# A minibinder against an anti-sigma factor antagonist from Eubacteriales

Target sequence: MIIKIYRDNKTVYVKPKGAISFLTINEIKKQVYDFINADDTVLVMDLSKVDFIDSSGIGLLISFLKHMKKRGGKVVLEYPKLGVQKLLEMTRIDQLFEVKKKPEPTTGSWQEFL

Starting binder: MTEEELIERLIEAVLELARRAKESGSPRKQRLYADAAEAFYKEIIDDEEFYESGIEAKKRVVEIMEGN

Modelled complex:
């Protein structure tokens, strides 16, 4: 599986598609670590096209977090689908990472969105 | 968050997931919580500096699962 990875300044963006699981974690890990430079301070995992994460995928995310923390950096998880978001919450991953959810319409005046 | 604070949070997650696994009446949820706890645990002991903290956390997991 080819993963779209690119750098903007000192931020690395990683855009996996499909699954982050036992079958894919070694390829994802290799591509990310081969790409990261010592000067990179932020790793952004775009989860918007990820359908499934298993326990191996959880371990991969934690491994990335540990790696970035040792250099004073951080990992941001972006736009998980609802099923993945629930998994992050059930497993407490959402308490360890900065998670950016898709913006929802303002709930204060629902009629203004129609 | 410091690396030490991260490890403390990983340990807290291992213990909470163990409690959730013990309390869940759903075999599927029990498996999820246990597998997630194992994933967190493996990342703690992978770091030589925090290996002993991981071993201590595992002892506390055993106490939780045994009702101590």
């Amino acid at each position: 599986m080819i993963i779209k990875i690119y750098r903007d300044n000192k931020t690395v963006y990683v855009k996996p598609k499909g699954a982050i699981s036992f079958l894919t974690i070694n390829e994802i890990k290799k591509q990310v670590y081969d790409f990261i430079n010592a000067d990179d301070t932020v790793l952004v995992m775009d989860l918007s096209k990820v359908d499934f994460i298993d326990s191996s995928g959880i371990g991969l995310l934690i491994s990335f977090l540990k790696h970035m923390k040792k250099r004073g950096g951080k990992v941001v998880l972006e736009y998980p689908k609802l099923g993945v978001q629930k998994l992050l919450e059930m497993t407490r991953i959402d308490q360890l990472f900065e998670v950016k959810k898709k913006p929802e319409p303002t709930t204060g005046s629902w009629q203004e969105f129609l | 968050m410091t690396e030490e604070e991260l490890i403390e949070r990983l340990i807290e997650a291992v213990l909470e997931l163990a409690r959730r696994a013990k309390e869940s009446g759903s075999p599927r949820k029990q498996r999820l919580y246990a597998d997630a706890a194992e994933a967190f645990y493996k990342e703690i002991i992978d770091d030589e500096e925090f290996y002993e903290s991981g071993i201590e956390a595992k002892k506390r997991v055993v106490e939780i699962m045994e009702g101590n």

All structures and binding outcomes here are computed predictions, with no experiment behind them.

## Helix 1 and the target's Thr91 and Arg92

Round 1 applies Glu3Ser + Leu17Val to the starting binder, for a large predicted loss. Ser3 gives up the contact that Glu3 makes with the target's Lys70. Val17 still meets the target's Thr91, but the binder's Leu32 no longer does. The shorter valine may fill this spot poorly, though the two changes cannot be separated. Neither is kept.

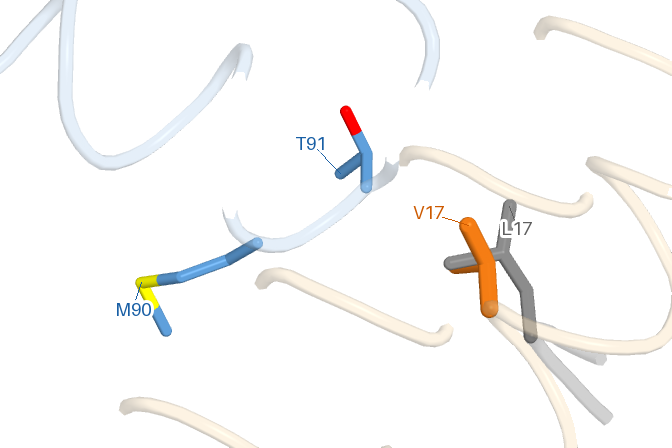
Leu17Val beside the target's Met90 and Thr91, with the old side chain in gray, the new one in orange and target residues in blue. In every panel, a dashed line is a polar contact in that particular model; the text goes by what most predictions agree on, which may be fewer bonds.

Round 2 tries Ala13Asn, and the binder is more likely to bind, by the model. Alanine only grazes the target's Arg92, whereas asparagine lies against it and forms a hydrogen bond. The binder's Leu17 also reaches Arg92. This seems to outweigh the loss of the binder's Arg20 hydrogen bond to the target's Met90 backbone and of its Phe40 contact with Ile58. This becomes the best design so far.

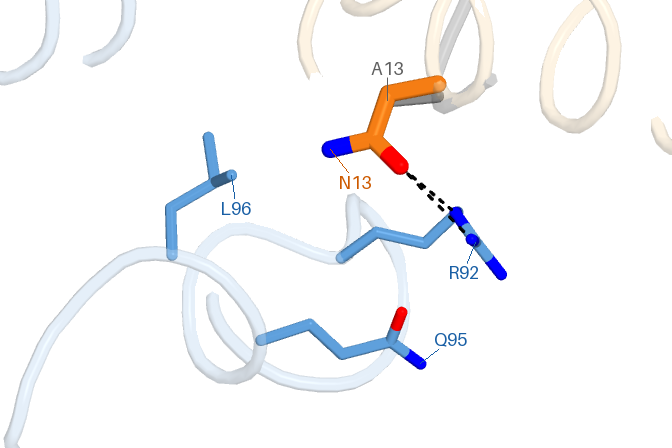
Ala13Asn with the target's Arg92, Gln95 and Leu96.

## The middle of helix 2 and positions off the interface

Round 3, Glu3Arg + Phe40Tyr, brings a predicted gain. Arg3 has no stable partner on the target. Tyr40 keeps the ring's contacts with the target's Ile62 and Leu96, and trades nonpolar contact with Ile93 for hydrogen bonds to the backbone of Thr91 and Ile93. The added hydroxyl is a plausible cause, although this pair does not isolate it. Both changes carry forward.

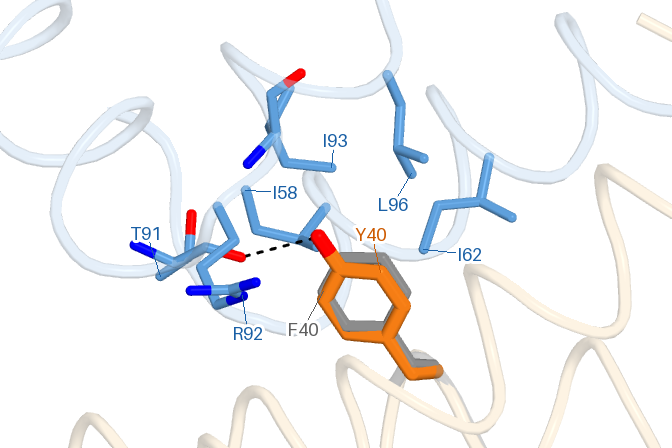
Phe40Tyr among the target's Ile58, Ile62, Thr91, Arg92, Ile93 and Leu96.

In round 4, Val14Ala + Lys22Arg is predicted to be advantageous. Neither position has a steady contact with the target, before or after. Elsewhere, the binder's Glu43 settles against the target's Lys66, its Asp46 loses a salt bridge to that lysine, and its Arg3 comes near the like-charged Lys70. These shifts do not clearly explain the gain. Both changes join the best design so far.

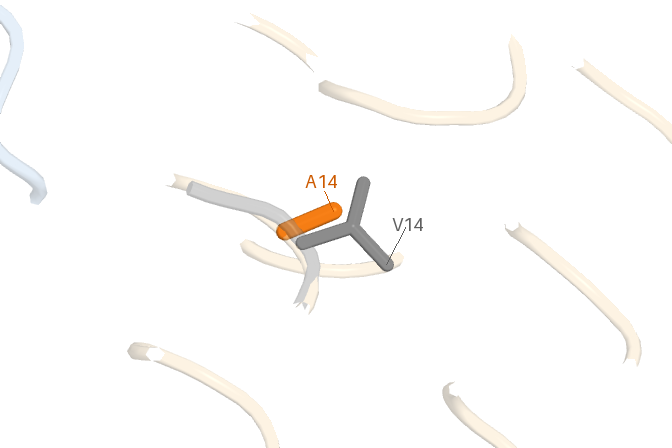
Val14Ala, with no target residue close enough to be drawn.

## Around the target's Ile62 and Lys66

Round 5 tests Leu6Phe + Glu43Ala, and the predicted effect is negative. Phe6 meets the same target residues as leucine: Leu65, Lys66 and Lys69. Ala43 keeps the contact with the target's Ile62 and a backbone hydrogen bond to Lys66, but loses the salt bridge and no longer reaches Gly59 or Ser63. Removing the long acidic side chain is the likelier cause, and the pair is dropped.

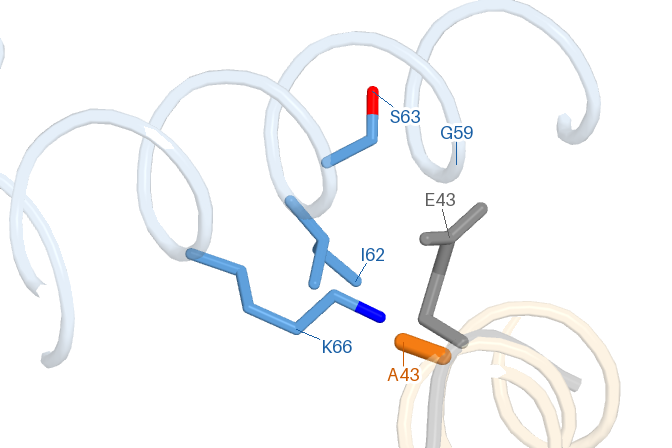
Glu43Ala facing the target's Gly59, Ile62, Ser63 and Lys66.

With Leu10Val + Glu43Lys in round 6, the binder is far less likely to bind, by the model. It cannot be placed reliably on the target, so any explanation rests on the earlier structure. There, Lys43 would replace a salt bridge to the target's Lys66 with repulsion, and Val10 would have less reach toward Ile62. The pair is discarded.

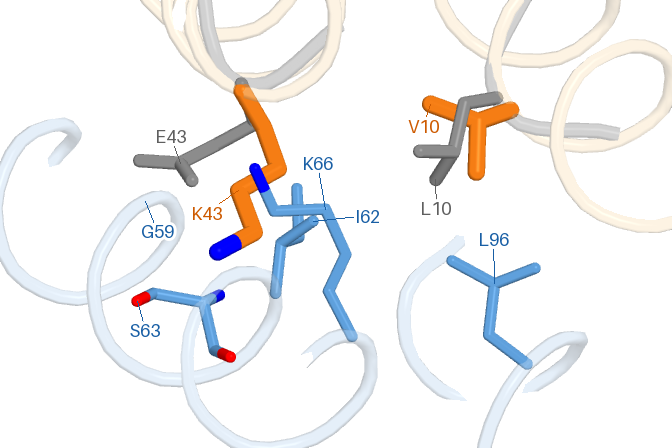
Leu10Val + Glu43Lys laid onto the earlier design's pose, with the target's Gly59, Ile62, Ser63, Lys66 and Leu96.

## The target's Arg92 loop

Round 7, Asn13Gly + Val62Ile, is predicted to be tolerated. Glycine loses the hydrogen bond to the target's Arg92 and hardly reaches it, while binder position 62, in helix 3, stays off the interface. The binder's Arg20 regains its bond to the target's Met90 backbone, and its Met1 and Leu10 pick up Lys69 and Leu96, which may compensate. The best design so far keeps Asn13 and Val62.

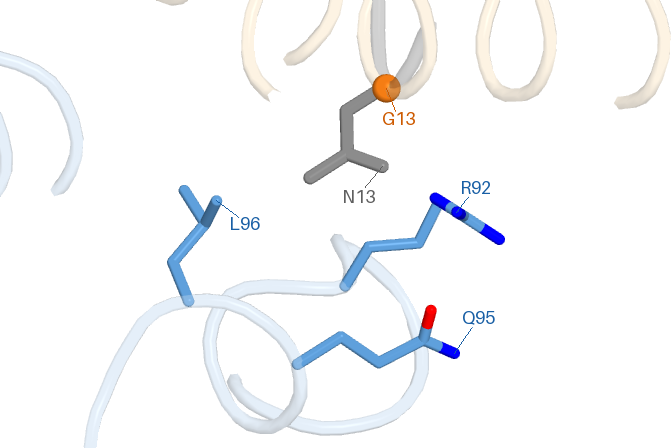
Asn13Gly near the target's Arg92, Gln95 and Leu96.

Round 8 makes the single change Tyr40Phe, a predicted loss. Phenylalanine sits against the target's Ile62, Ile93 and Leu96, but cannot form the hydrogen bonds that tyrosine now makes to the backbone of Thr91, Arg92 and Ile93. Only the hydroxyl differs, which supports its value at this polar edge of a hydrophobic site. Tyr40 stays.

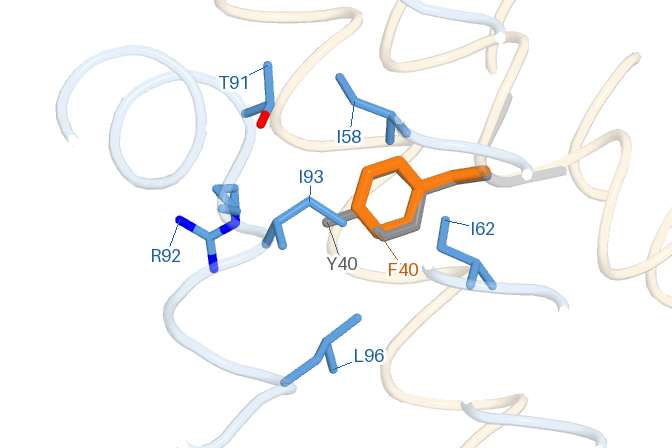
Tyr40Phe with the target's Ile58, Ile62, Thr91, Arg92, Ile93 and Leu96.

## Around the target's Met90 and Thr91

Round 9, Leu17Lys + Leu32Met, is predicted to be very damaging, and no dependable binding arrangement emerges. In the best design so far, Leu17 rests on the target's Thr91 and Arg92, and Leu32 on Leu87 and Met90. Lysine would put a positive charge beside Arg92, probably a greater disturbance than the still hydrophobic methionine. Both leucines stay.

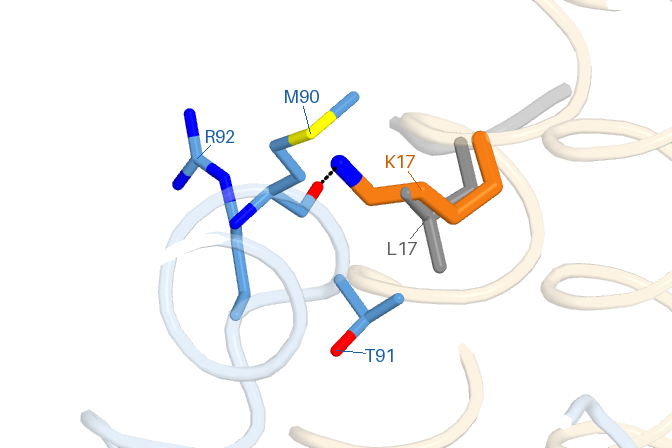
Leu17Lys beside the target's Met90, Thr91 and Arg92.

Leu17Tyr + Asp46Glu, in round 10, gives a large predicted loss. The binder's position on the target is uncertain. The original Asp46 only brushes the target's Lys66, and glutamate preserves its charge, so suspicion falls on the bulky ring replacing Leu17 against Thr91 and Arg92. Neither change is adopted.

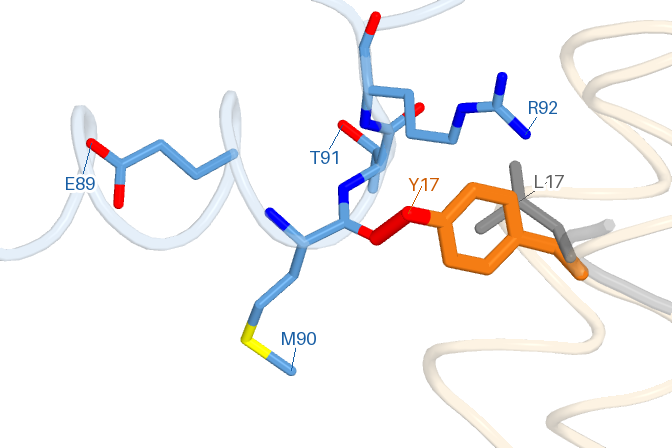
Leu17Tyr with the target's Glu89, Met90, Thr91 and Arg92.

## The edges of the interface

For Arg3His + Tyr33Leu in round 11, the predicted effect is neutral. His3 lies against the target's Lys66 and Lys70, easing the like-charge pairing of Arg3 with Lys70. Leu33 takes over tyrosine's contact with the target's Met90. Both positions seem permissive, and the best design so far is unchanged.

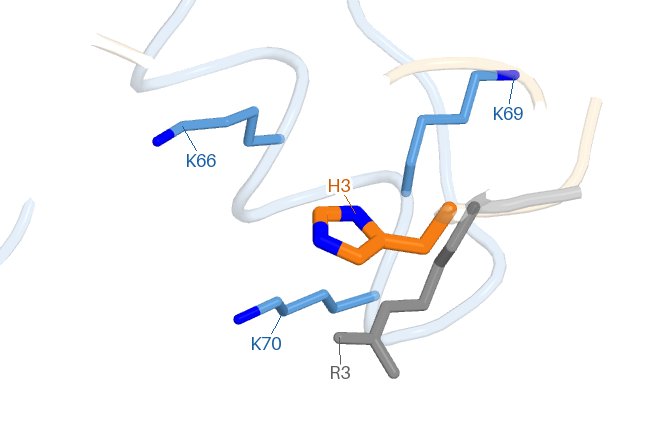
Arg3His near the target's Lys66, Lys69 and Lys70.

Round 12 introduces Met1Gln + Asn13Arg, and the predicted effect is strongly negative. Gln1 loses a faint contact with the target's Lys69. Arg13 still lies along the target's Arg92, but hydrogen bonds to Gln95 instead. Placing two arginines together may be the cost, even though the binder's Glu16 gains a salt bridge to Arg92. The pair is set aside.

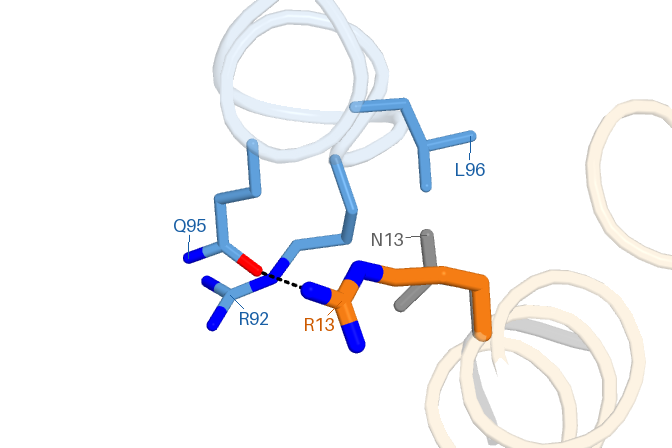
Asn13Arg with the target's Arg92, Gln95 and Leu96.

## The target's hydrophobic face

Round 13 tries Tyr40Gln, leaving the binder less likely to bind, by the model. Glutamine touches the target's Ile62 and Ile93 but not Leu96, and retains only the backbone bond to Thr91. The binder's Leu32 and Ala39 also lose Leu87 and Ile58, and new contacts from helix 1 do not make up the difference. Together with round 8, this suggests the site wants both ring and hydroxyl, so Tyr40 remains.

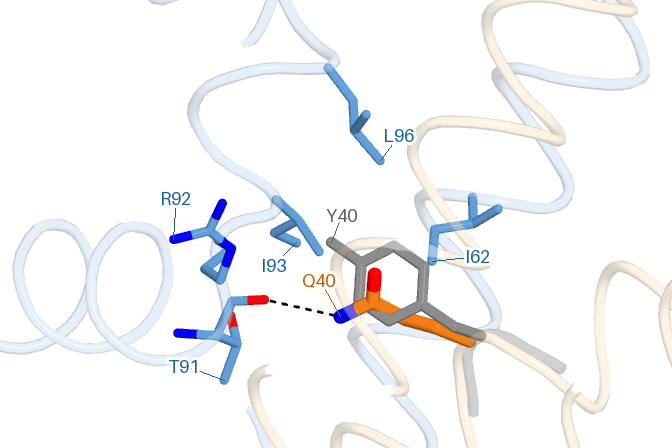
Tyr40Gln among the target's Ile62, Thr91, Arg92, Ile93 and Leu96.

In round 14, Arg20Ala + Leu32Tyr is predicted to be damaging. Ala20 removes a positive charge near the target's Arg92, which might be expected to help. Tyr32, however, holds neither of leucine's contacts with the target's Leu87 and Met90. That lost hydrophobic contact is the likelier cause, and neither change is kept.

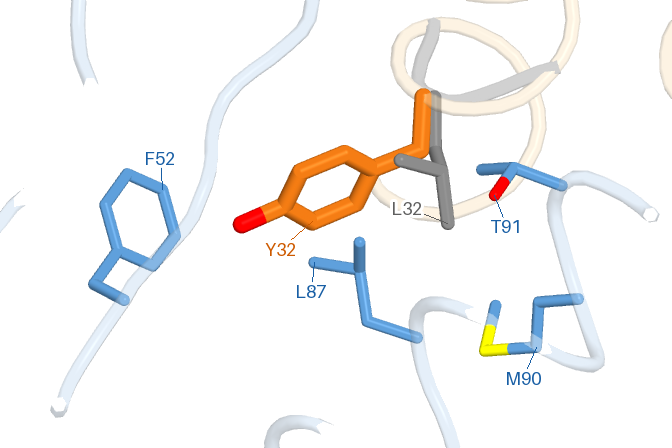
Leu32Tyr with the target's Phe52, Leu87, Met90 and Thr91.

## The target's basic residues and the Met90 rim

Round 15 combines Asn13Glu + Glu43Gln, for a large predicted loss. The model finds no convincing placement for the binder. Neutral Gln43 cannot keep glutamate's salt bridge to the target's Lys66. Glu13 might seem a good replacement for asparagine beside the target's Arg92, but it does not rescue the pair and may itself do harm. Both are dropped.

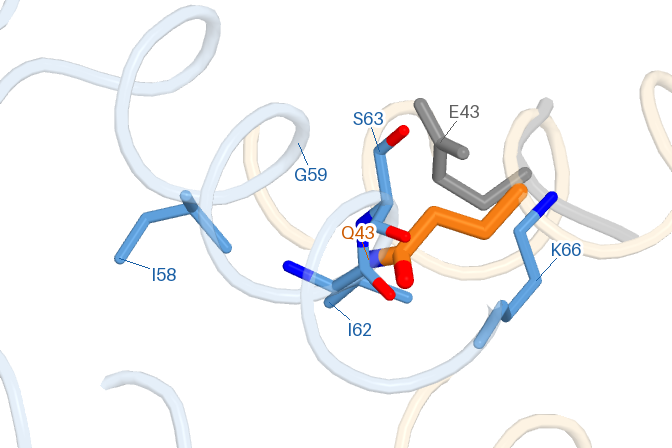
Glu43Gln laid onto the earlier design's pose, with the target's Ile58, Gly59, Ile62, Ser63 and Lys66.

After Thr2Ile + Leu17Phe in round 16, the binder is much less likely to bind, by the model. Position 2 stays clear of the target. Phe17 adds the target's Met90 to leucine's Thr91 and Arg92 contacts, but the binder's Leu32 loses Leu87, Tyr33 loses Met90, and Tyr40 loses its bond to the Arg92 backbone. The ring may crowd its neighbors, despite new contacts from the binder's Glu16 and Asp35. The pair is not kept.

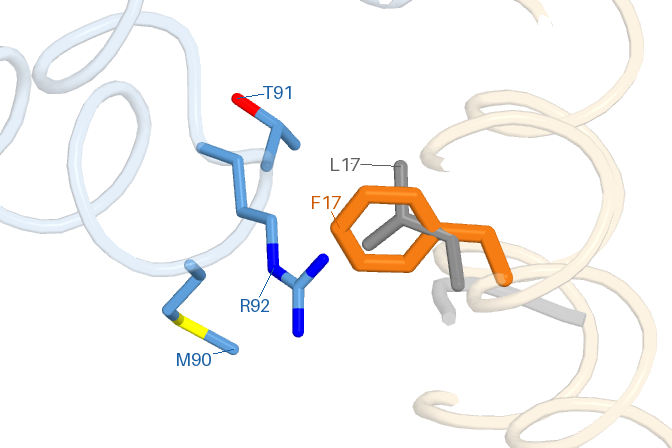
Leu17Phe against the target's Met90, Thr91 and Arg92.

Round 17, Lys29Ala + Tyr33Trp, is predicted to be tolerated. Ala29 gives up only a glancing contact with the target's Met90. Trp33 rests on Met90 as tyrosine does and adds a hydrogen bond to its backbone, with no net predicted benefit. The best design so far stands.

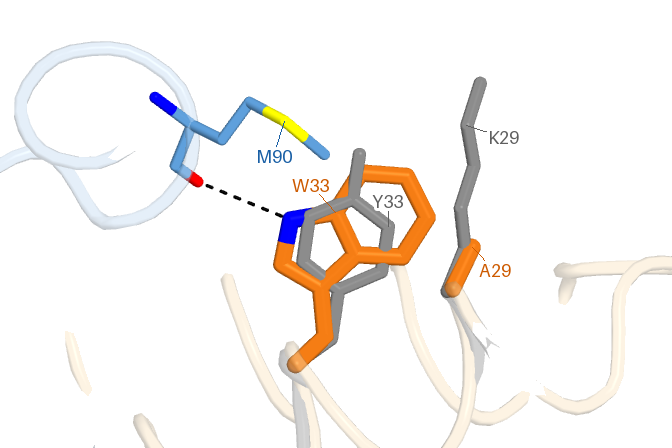
Lys29Ala + Tyr33Trp beside the target's Met90.

Round 18 tests Asp46Asn and yields neither a predicted gain nor a loss. Both side chains only skim the target's Lys66, so this charge appears to matter little. Asp46 is retained.

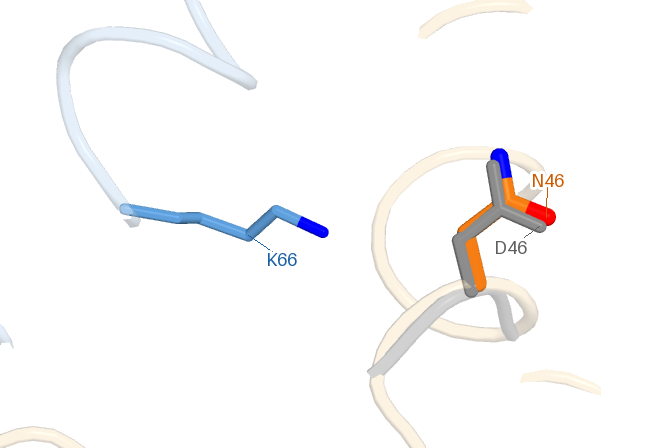
Asp46Asn near the target's Lys66.

In round 19, Asn13Glu + Leu17Asp has a strongly negative predicted effect. No reliable complex is modelled. Two acids might be expected to attract the target's Arg92, but they replace asparagine's hydrogen bond and leucine's nonpolar contact with Thr91 and Arg92. Charge matching apparently cannot substitute for that fit, and the pair is discarded.

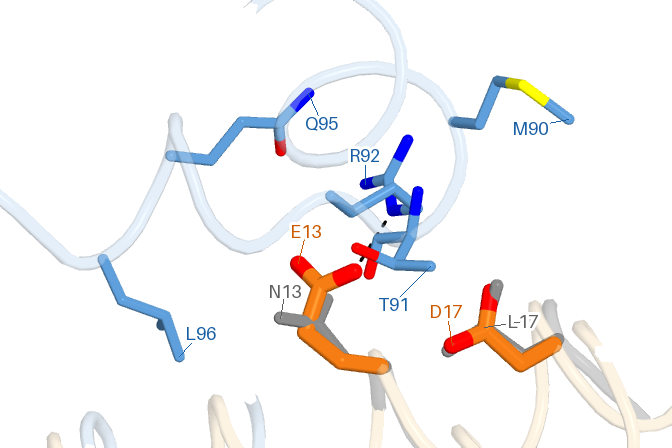
Asn13Glu + Leu17Asp with the target's Met90, Thr91, Arg92, Gln95 and Leu96.

## What this target wants from a binder

The best design overall comes from round 4 and carries Glu3Arg + Ala13Asn + Val14Ala + Lys22Arg + Phe40Tyr. By the model, it is far more likely to bind than the starting binder, and its interface is predicted with confidence.

Final binder: MTREELIERLIENALELARRARESGSPRKQRLYADAAEAYYKEIIDDEEFYESGIEAKKRVVEIMEGN

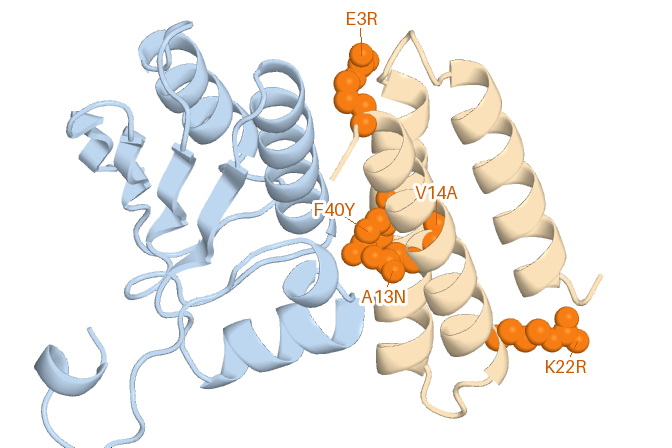
The final complex, with the target in pale blue, the binder in pale orange and side chains that differ from the start as orange spheres.

The predictions favor tyrosine at binder position 40, with its ring against the target's Ile62 and Leu96 and its hydroxyl bonded to the Thr91–Ile93 backbone. At 13 they favor a small, neutral residue beside the target's Arg92: asparagine improves on alanine, and glycine is tolerated in one pair.

The remaining evidence comes mostly from paired changes and is less direct. It favors glutamate at binder position 43, reaching the target's Lys66, and leucine at 17, against Thr91 and Arg92. It also favors keeping the binder's leucines at 6, 10 and 32, which cover the target's Leu65, Ile62, and Leu87 with Met90, respectively. Binder positions 3, 29, 33 and 46 appear more forgiving.

The predictions argue against charged residues at binder position 13, shorter, aromatic or charged replacements at 17, tyrosine at 32, removing the acid at 43, and giving up either the ring or the hydroxyl at 40.